The target is dihydroneopterin aldolase, a folate biosynthesis enzyme, from Paraburkholderia. Its sequence is: MNVIDKNVLERPHLAASEMDVIFIEGFEGDTVIGIDPDELTTPQPVRIDLWAGVPHSHACDTDRIFDTIDYSKVHTALESLLATHKLQLLEALAETIAQMLLVDFGAHWVRVSLAKPRKFANVKAVGVTIERTVRWP

The starting design is a three-helix minibinder of 66 residues: DERAEQERILEAFRRVNKQNMEKHGDESPQVKAFRAAFAALQAAETDEEVRAAYAKMREVVEKYSQ

The predicted pose of the binder on its target:
Amino acid sequence: MNVIDKNVLERPHLAASEMDVIFIEGFEGDTVIGIDPDELTTPQPVRIDLWAGVPHSHACDTDRIFDTIDYSKVHTALESLLATHKLQLLEALAETIAQMLLVDFGAHWVRVSLAKPRKFANVKAVGVTIERTVRWP
Amino acid sequence: DERAEQERILEAFRRVNKQNMEKHGDESPQVKAFRAAFAALQAAETDEEVRAAYAKMREVVEKYSQ
Repeated sequence: MNVIDKNVLERPHLAASEMDVIFIEGFEGDTVIGIDPDELTTPQPVRIDLWAGVPHSHACDTDRIFDTIDYSKVHTALESLLATHKLQLLEALAETIAQMLLVDFGAHWVRVSLAKPRKFANVKAVGVTIERTVRWP
Repeated sequence: DERAEQERILEAFRRVNKQNMEKHGDESPQVKAFRAAFAALQAAETDEEVRAAYAKMREVVEKYSQ
């Protein structure tokens, strides 16, 4: 009881239309990712696009910044993650970004798209897009 | 109701996880326990498994609240 704050979070069951969505589009960074021999130690460009939904907060509760996701802090966390992660698979990195948004930033829904531009000479980009939500019964 | 209780668990989970990240670091056993509990929620396939995952999250919150 004392650990769980009794200030009840009065949020309805969420659909995508009932969320405020923040986004970062076109984040570009270098990171070591992939299992091909030429990817094992050499940083390569990656592109990140993400969307993160939070429940629409009641407007009469004033202009509250803690009721939304701080995209500046998300940007900083992405830079740190690209510099420090030990992951090999692009899918695993995308999942890690999704979990960060859901757990550390309070998102209830996320979409993460992660791409390697110019992985093949005749292909603009290859990548993965995932969607995740907080689950309810 | 059940949804309201689960929302309270999730809010506390996020808050206490953040406190443990700040206090002990992202690679600490405490933070790893939070991530494992949330991973169980994400892996759940039935309503009963989701409920069990929220019960586990509550346990982790209570264990690592101080």

The site on the target comprises the end of a helix (Gln99, Leu102, Val103, Asp104), the following loop and strand (Gly106, Ala107, His108), and the C-terminal stretch of Thr133, Val134, Arg135, Trp136 and Pro137. All structures and binding outcomes here are computed, not measured. Each mutant is built on the running best, initially the starting design, and compared with it.

Q: What happens on changing phenylalanine 38 to alanine and glutamine 42 to lysine, both in the binder's second helix?

A: The mutant ranks far worse. Phe38 lies against target Gln99, Leu102 and Val103, and Gln42 hydrogen-bonds to the backbone of target Thr133. With both replaced, the model cannot place the binder reliably. Losing a large hydrophobic ring is a plausible cause, though the lysine may contribute.

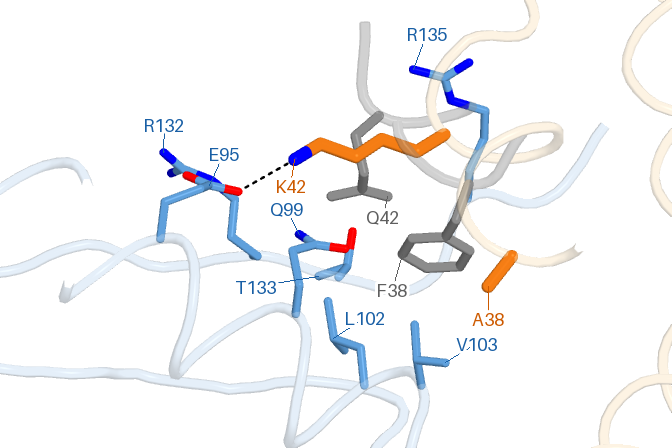
Phenylalanine 38 to alanine and glutamine 42 to lysine, with old side chains gray, new ones orange, and target residues, including Leu102, Val103 and Thr133, blue. In every panel, a dashed line is a polar contact in that particular model; only those that persist from model to model count as bonds in the text.

Q: How do arginine 14 to tyrosine and methionine 21 to glutamine, in the first helix, fare?

A: They come out ahead in the prediction and form the new running best. Tyr14 keeps arginine's hydrogen bonds to the target backbone at Leu102 and Ala107 and its contact with Gly106, while adding packing against His108. Gln21 hydrogen-bonds to target Asp104, which methionine only rested against. Nearby, binder Asn17 moves its hydrogen bond from Asp104 to the Val103 backbone. Binder Phe38 also reaches target Val134, and Gln42 bonds to the backbone of target Arg135. Either the ring's extra packing or the amide's polar match could explain the gain.

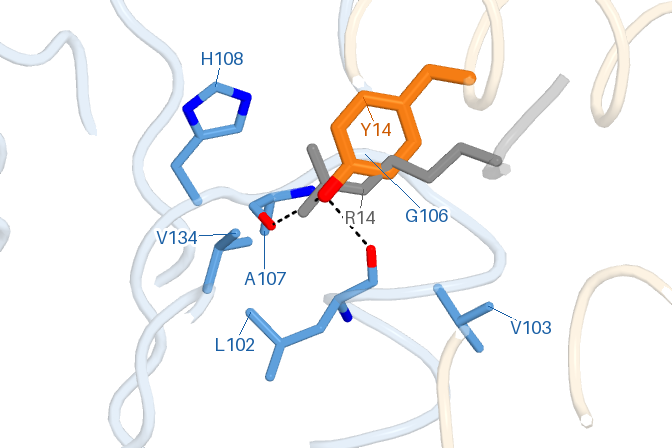
Arginine 14 to tyrosine, beside target Leu102, Gly106, Ala107 and His108.

Q: What does aspartate 47 to arginine do in the third helix?

A: Computed binding goes down, so Asp47 stays. Both side chains lie against target Pro137, and the contacts do not explain the difference. The charge reversal may matter, since a negative residue generally suits the start of a helix.

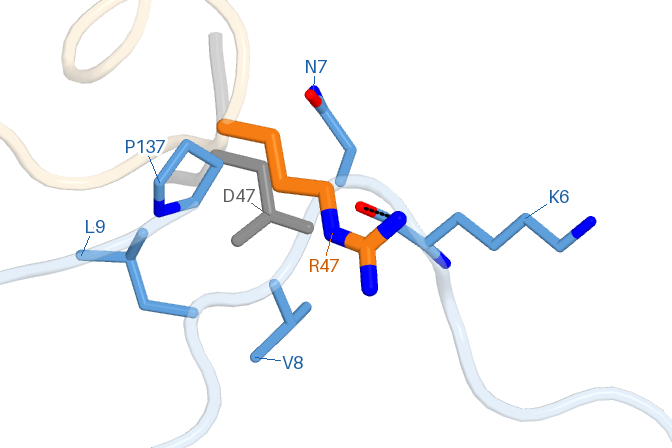
Aspartate 47 to arginine, with target Pro137 and Lys6 through Leu9.

Q: What follows from tyrosine 14 to phenylalanine with leucine 41 to isoleucine, in the second helix?

A: This mutant is far less likely to bind, by the model, and has no dependable bound arrangement. Phenylalanine lacks the hydroxyl that lets tyrosine bond to the target backbone. Isoleucine branches closer to the main chain than leucine, which may spoil the fit against target Arg135. Either modest-looking replacement could be responsible.

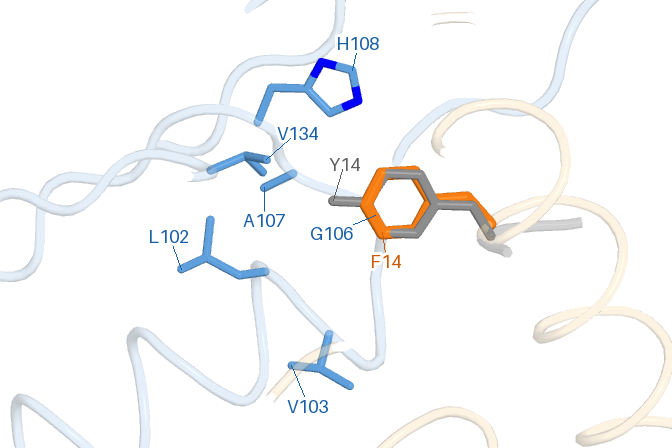
Tyrosine 14 to phenylalanine, near target Leu102, Ala107 and His108.

Q: How does the second helix take phenylalanine 34 to lysine and leucine 41 to valine?

A: The pair falls far behind in the prediction. The shorter Val41 only grazes target Arg135, where leucine packed. Position 34 makes scant contact with target Val103 before and after, so any cost of the lysine may arise within the binder's own fold.

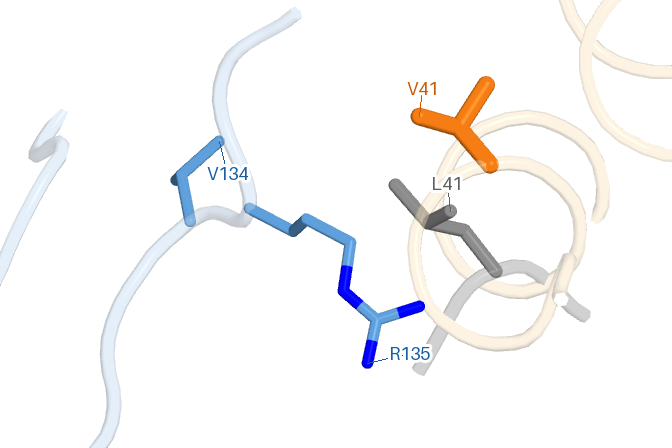
Leucine 41 to valine, beside target Val134 and Arg135.

Q: What about arginine 3 to methionine, in the first helix, with arginine 51 to serine, in the third?

A: Computed binding drops steeply. Arg3 rests on target Trp136 and Arg51 on target Pro137, whereas the mutant cannot be positioned with confidence. The long arginine side chains may help enclose the target's tail, but their separate contributions are unknown.

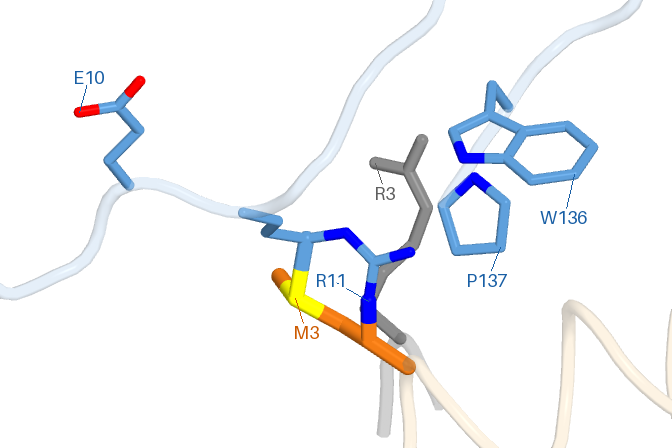
Arginine 3 to methionine, with target Trp136 and Pro137.

Q: Where does phenylalanine 38 to leucine rank when paired with glutamate 45 to lysine, in the loop after the second helix?

A: It ranks far worse. Phe38 spans target Leu102, Val103 and Val134, but leucine reaches only Val103. The binder shifts, and its Arg3, Gln6 and Glu7 lose their packing on target Trp136, although Glu11 takes some up. Position 45 hardly meets target Arg135 in either form, which makes the missing ring the likelier cause.

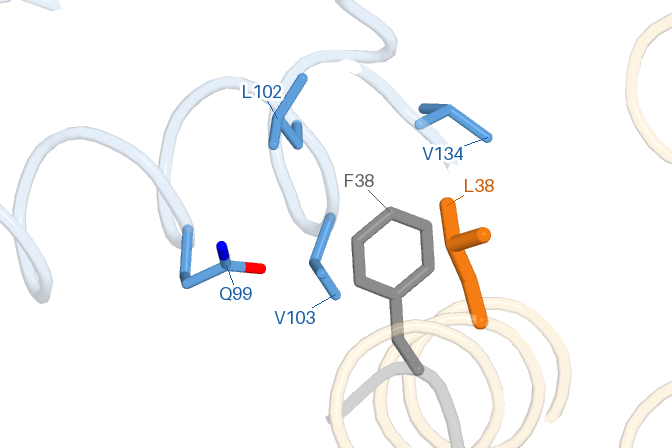
Phenylalanine 38 to leucine, near target Leu102, Val103 and Val134.

Q: What is the effect of arginine 3 to alanine and leucine 41 to methionine?

A: The mutant comes out behind in the prediction. Ala3 gives up the contact with target Trp136. Met41 touches target Val134 as well as Arg135, but binder Phe38 loses Val134, and Gln42 loses its bonds to the target backbone at Thr133 and Arg135. Methionine may be gaining its contact at its neighbours' expense.

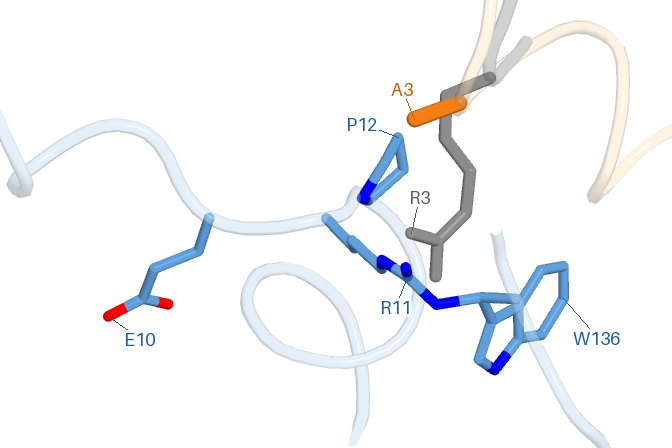
Arginine 3 to alanine, with target Trp136 and Glu10 through Pro12.

Q: How do arginine 3 to histidine and tyrosine 14 to arginine compare with the running best?

A: They rank far worse. His3 still lies on target Trp136. Arg14 keeps the bonds to the target backbone and adds hydrogen bonds to Gly106 and His108, yet the packing on His108 disappears, as does binder Gln42's bond to target Arg135. Extra hydrogen bonds may not make up for a well-seated ring, though the histidine could share the blame.

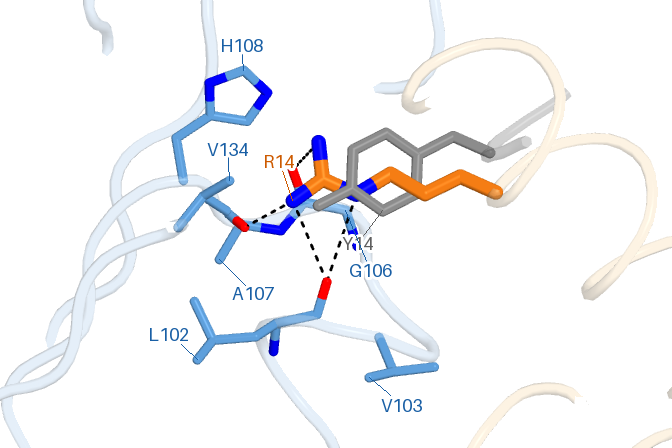
Tyrosine 14 to arginine, beside target Leu102, Gly106, Ala107 and His108.

Q: What comes of lysine 32 to asparagine, in the second helix, and valine 50 to threonine, in the third?

A: Computed binding goes up, and both replacements join the running best. Position 32 has no lasting contact with the target either way. Threonine, similar in shape to valine but carrying a hydroxyl, keeps the packing on target Trp136 and Pro137. The contacts leave this gain unexplained.

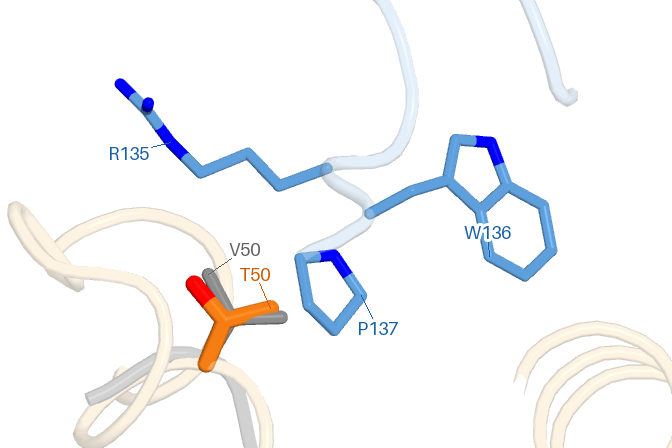
Valine 50 to threonine, with target Arg135, Trp136 and Pro137.

Q: What does alanine 44 to serine do in the loop between the second and third helices?

A: The mutant is more likely to bind, by the model, and becomes the running best. Where Ala44 only brushed target Arg135, Ser44 hydrogen-bonds to it through the binder's backbone, recovering a bond seen in the starting design. Serine may therefore act by favoring a suitable loop shape.

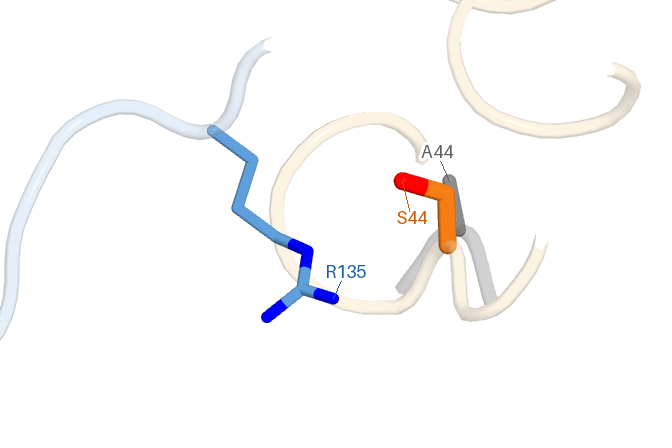
Alanine 44 to serine, beside target Arg135.

Q: What happens with tyrosine 14 to isoleucine and phenylalanine 38 to isoleucine?

A: The prediction puts this pair far behind. Ile14 still touches target Gly106 and His108, but its side chain cannot hydrogen-bond to Leu102 or Ala107. Ile38 retains only target Val103. The binder moves, picking up target Phe66 and Thr68, which suggests that hydrophobic character alone does not hold these positions in place.

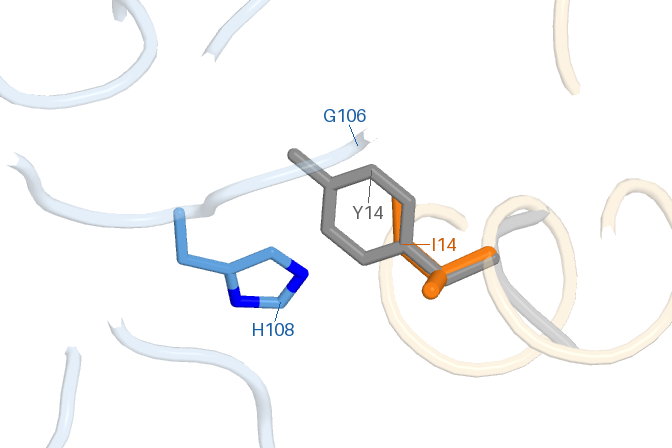
Tyrosine 14 to isoleucine, near target Gly106 and His108, with the old binder overlaid on the new pose.

Q: How about phenylalanine 13 to leucine, in the first helix, with phenylalanine 38 to aspartate?

A: Binding is far less likely, by the model. Leu13 loses a faint contact with target Val103. Asp38 leaves the hydrophobic patch and bonds to target His108 as the binder shifts, and Tyr14 loses its bond to target Leu102. The cost of burying a charge among nonpolar side chains probably contributes.

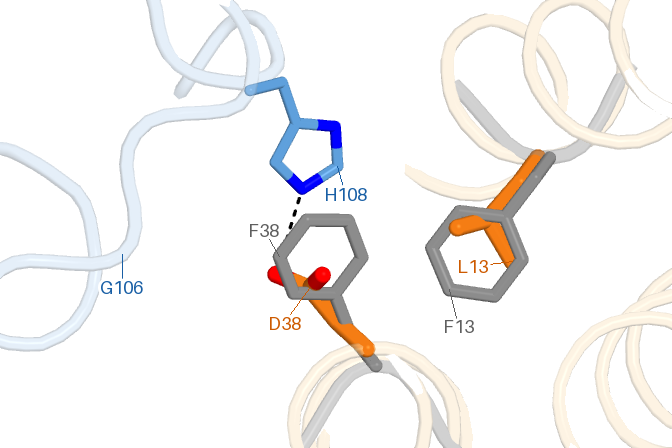
Phenylalanine 38 to aspartate and phenylalanine 13 to leucine, with target Gly106 and His108 and the old binder overlaid on the new pose.

Q: What results from glutamine 21 to leucine and glutamate 45 to aspartate?

A: The mutant ranks worse. Leu21 touches target Asp104 but cannot make glutamine's hydrogen bond to its backbone. Binder Asp26 also comes close to that like-charged residue, and Leu10 loses target Val134. Position 45 remains marginal, so the loss more plausibly stems from position 21.

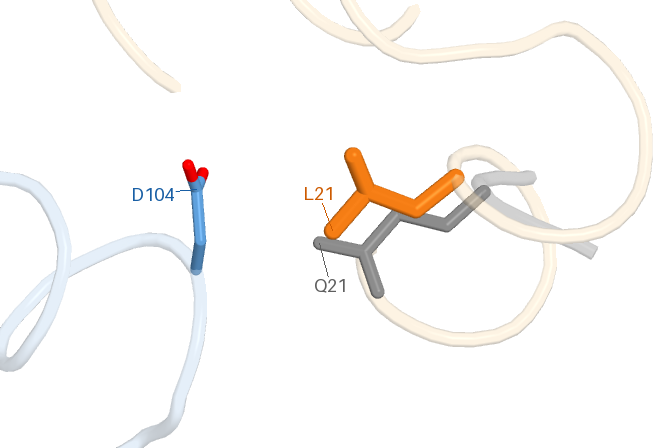
Glutamine 21 to leucine, beside target Asp104.

Q: How does glutamine 6 to lysine, in the first helix, fare with leucine 41 to lysine?

A: Computed binding falls sharply, and no reliable placement emerges. Gln6 had packed against target Trp136 and Pro137, and Leu41 against target Arg135. A lysine facing that arginine could be repelled, although its effect cannot be separated from that of Lys6.

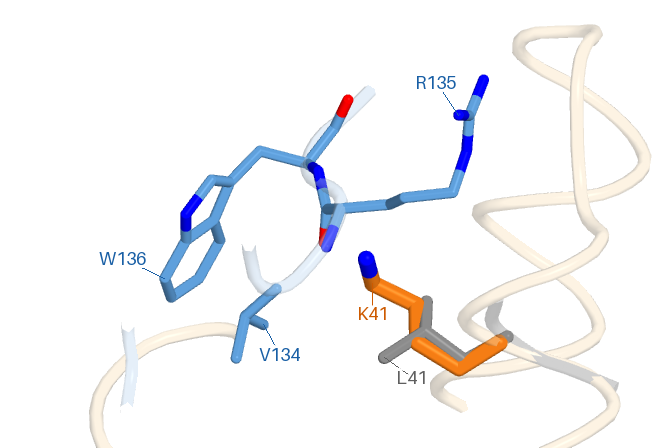
Leucine 41 to lysine, near target Val134, Arg135 and Trp136, with the mutant overlaid on the earlier design's pose.

Q: What do arginine 3 to leucine and phenylalanine 38 to methionine produce?

A: This mutant comes out far behind in the prediction. Leu3 contacts target Pro137 instead of Trp136, and the flexible Met38 holds only target Val103. Binder Ser44 and Thr50 gain hydrogen bonds to target Arg135, but Tyr14 and Asn17 lose theirs to target Leu102 and Val103. Bonds at the tail apparently cannot offset the looser fit on the target helix.

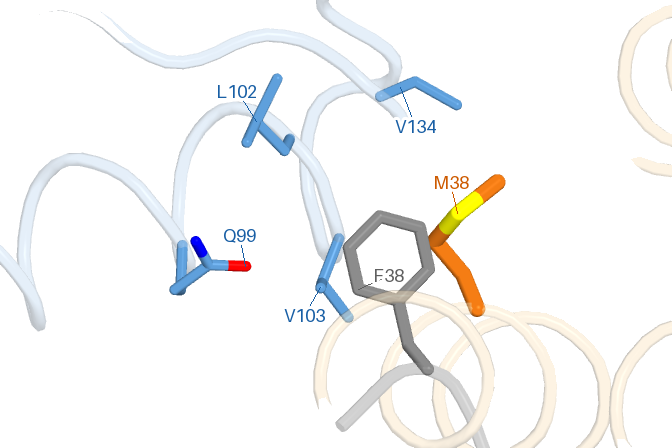
Phenylalanine 38 to methionine, with target Leu102, Val103 and Val134.

Q: What does phenylalanine 38 to valine do on its own?

A: It ranks worse. Valine keeps target Val103 but loses Leu102 and Val134. The binder shifts, and its Tyr14 loses both its bonds to the target backbone and its packing on His108. A new salt bridge from binder Asp26 to target Lys73 does not compensate. This isolated replacement suggests that the Phe38 ring also keeps other contacts aligned.

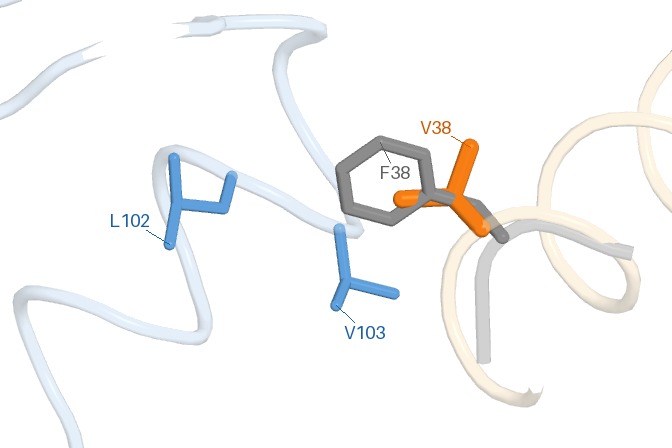
Phenylalanine 38 to valine, near target Leu102 and Val103, with the old binder overlaid on the new pose.

The overall best design carries arginine 14 to tyrosine, methionine 21 to glutamine, lysine 32 to asparagine, alanine 44 to serine and valine 50 to threonine. It ranks far better than the start, and its interface is predicted with confidence. Its sequence is: DERAEQERILEAFYRVNKQNQEKHGDESPQVNAFRAAFAALQASETDEETRAAYAKMREVVEKYSQ

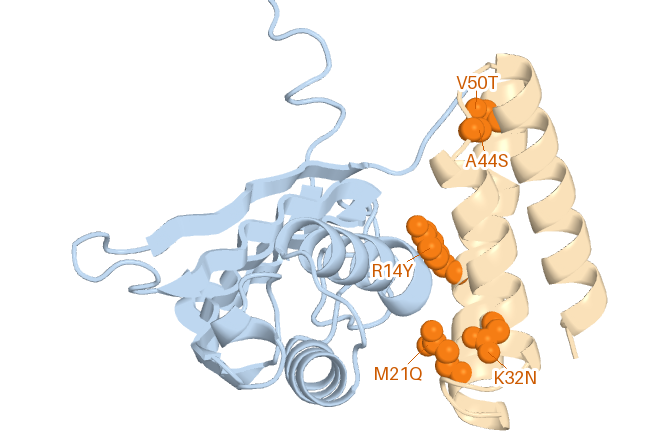
The final complex, with the target pale blue, the binder pale orange, and side chains that differ from the start as orange spheres.

Against this target, the predictions favor two aromatic anchors on the binder: phenylalanine at 38, spanning target Leu102, Val103 and Val134, and tyrosine at 14, combining backbone hydrogen bonds with packing on target His108. Around target Val103 and Asp104 they favor a polar glutamine at 21, alongside binder Asn17 and the salt-bridging Arg35, neither of which is varied here.

At the target's tail, the favored design meets Arg135 with Leu41, Gln42, Ser44 and Tyr54, and surrounds Trp136 and Pro137 with residues including Arg3, Gln6, Leu10, Asp47, Thr50 and Arg51. The predictions argue against nonaromatic side chains at 38 and arginine at 47. On the evidence of paired replacements only, they also disfavor losing the ring or hydroxyl at 14, a nonpolar residue at 21, and replacing Leu41 or Arg3.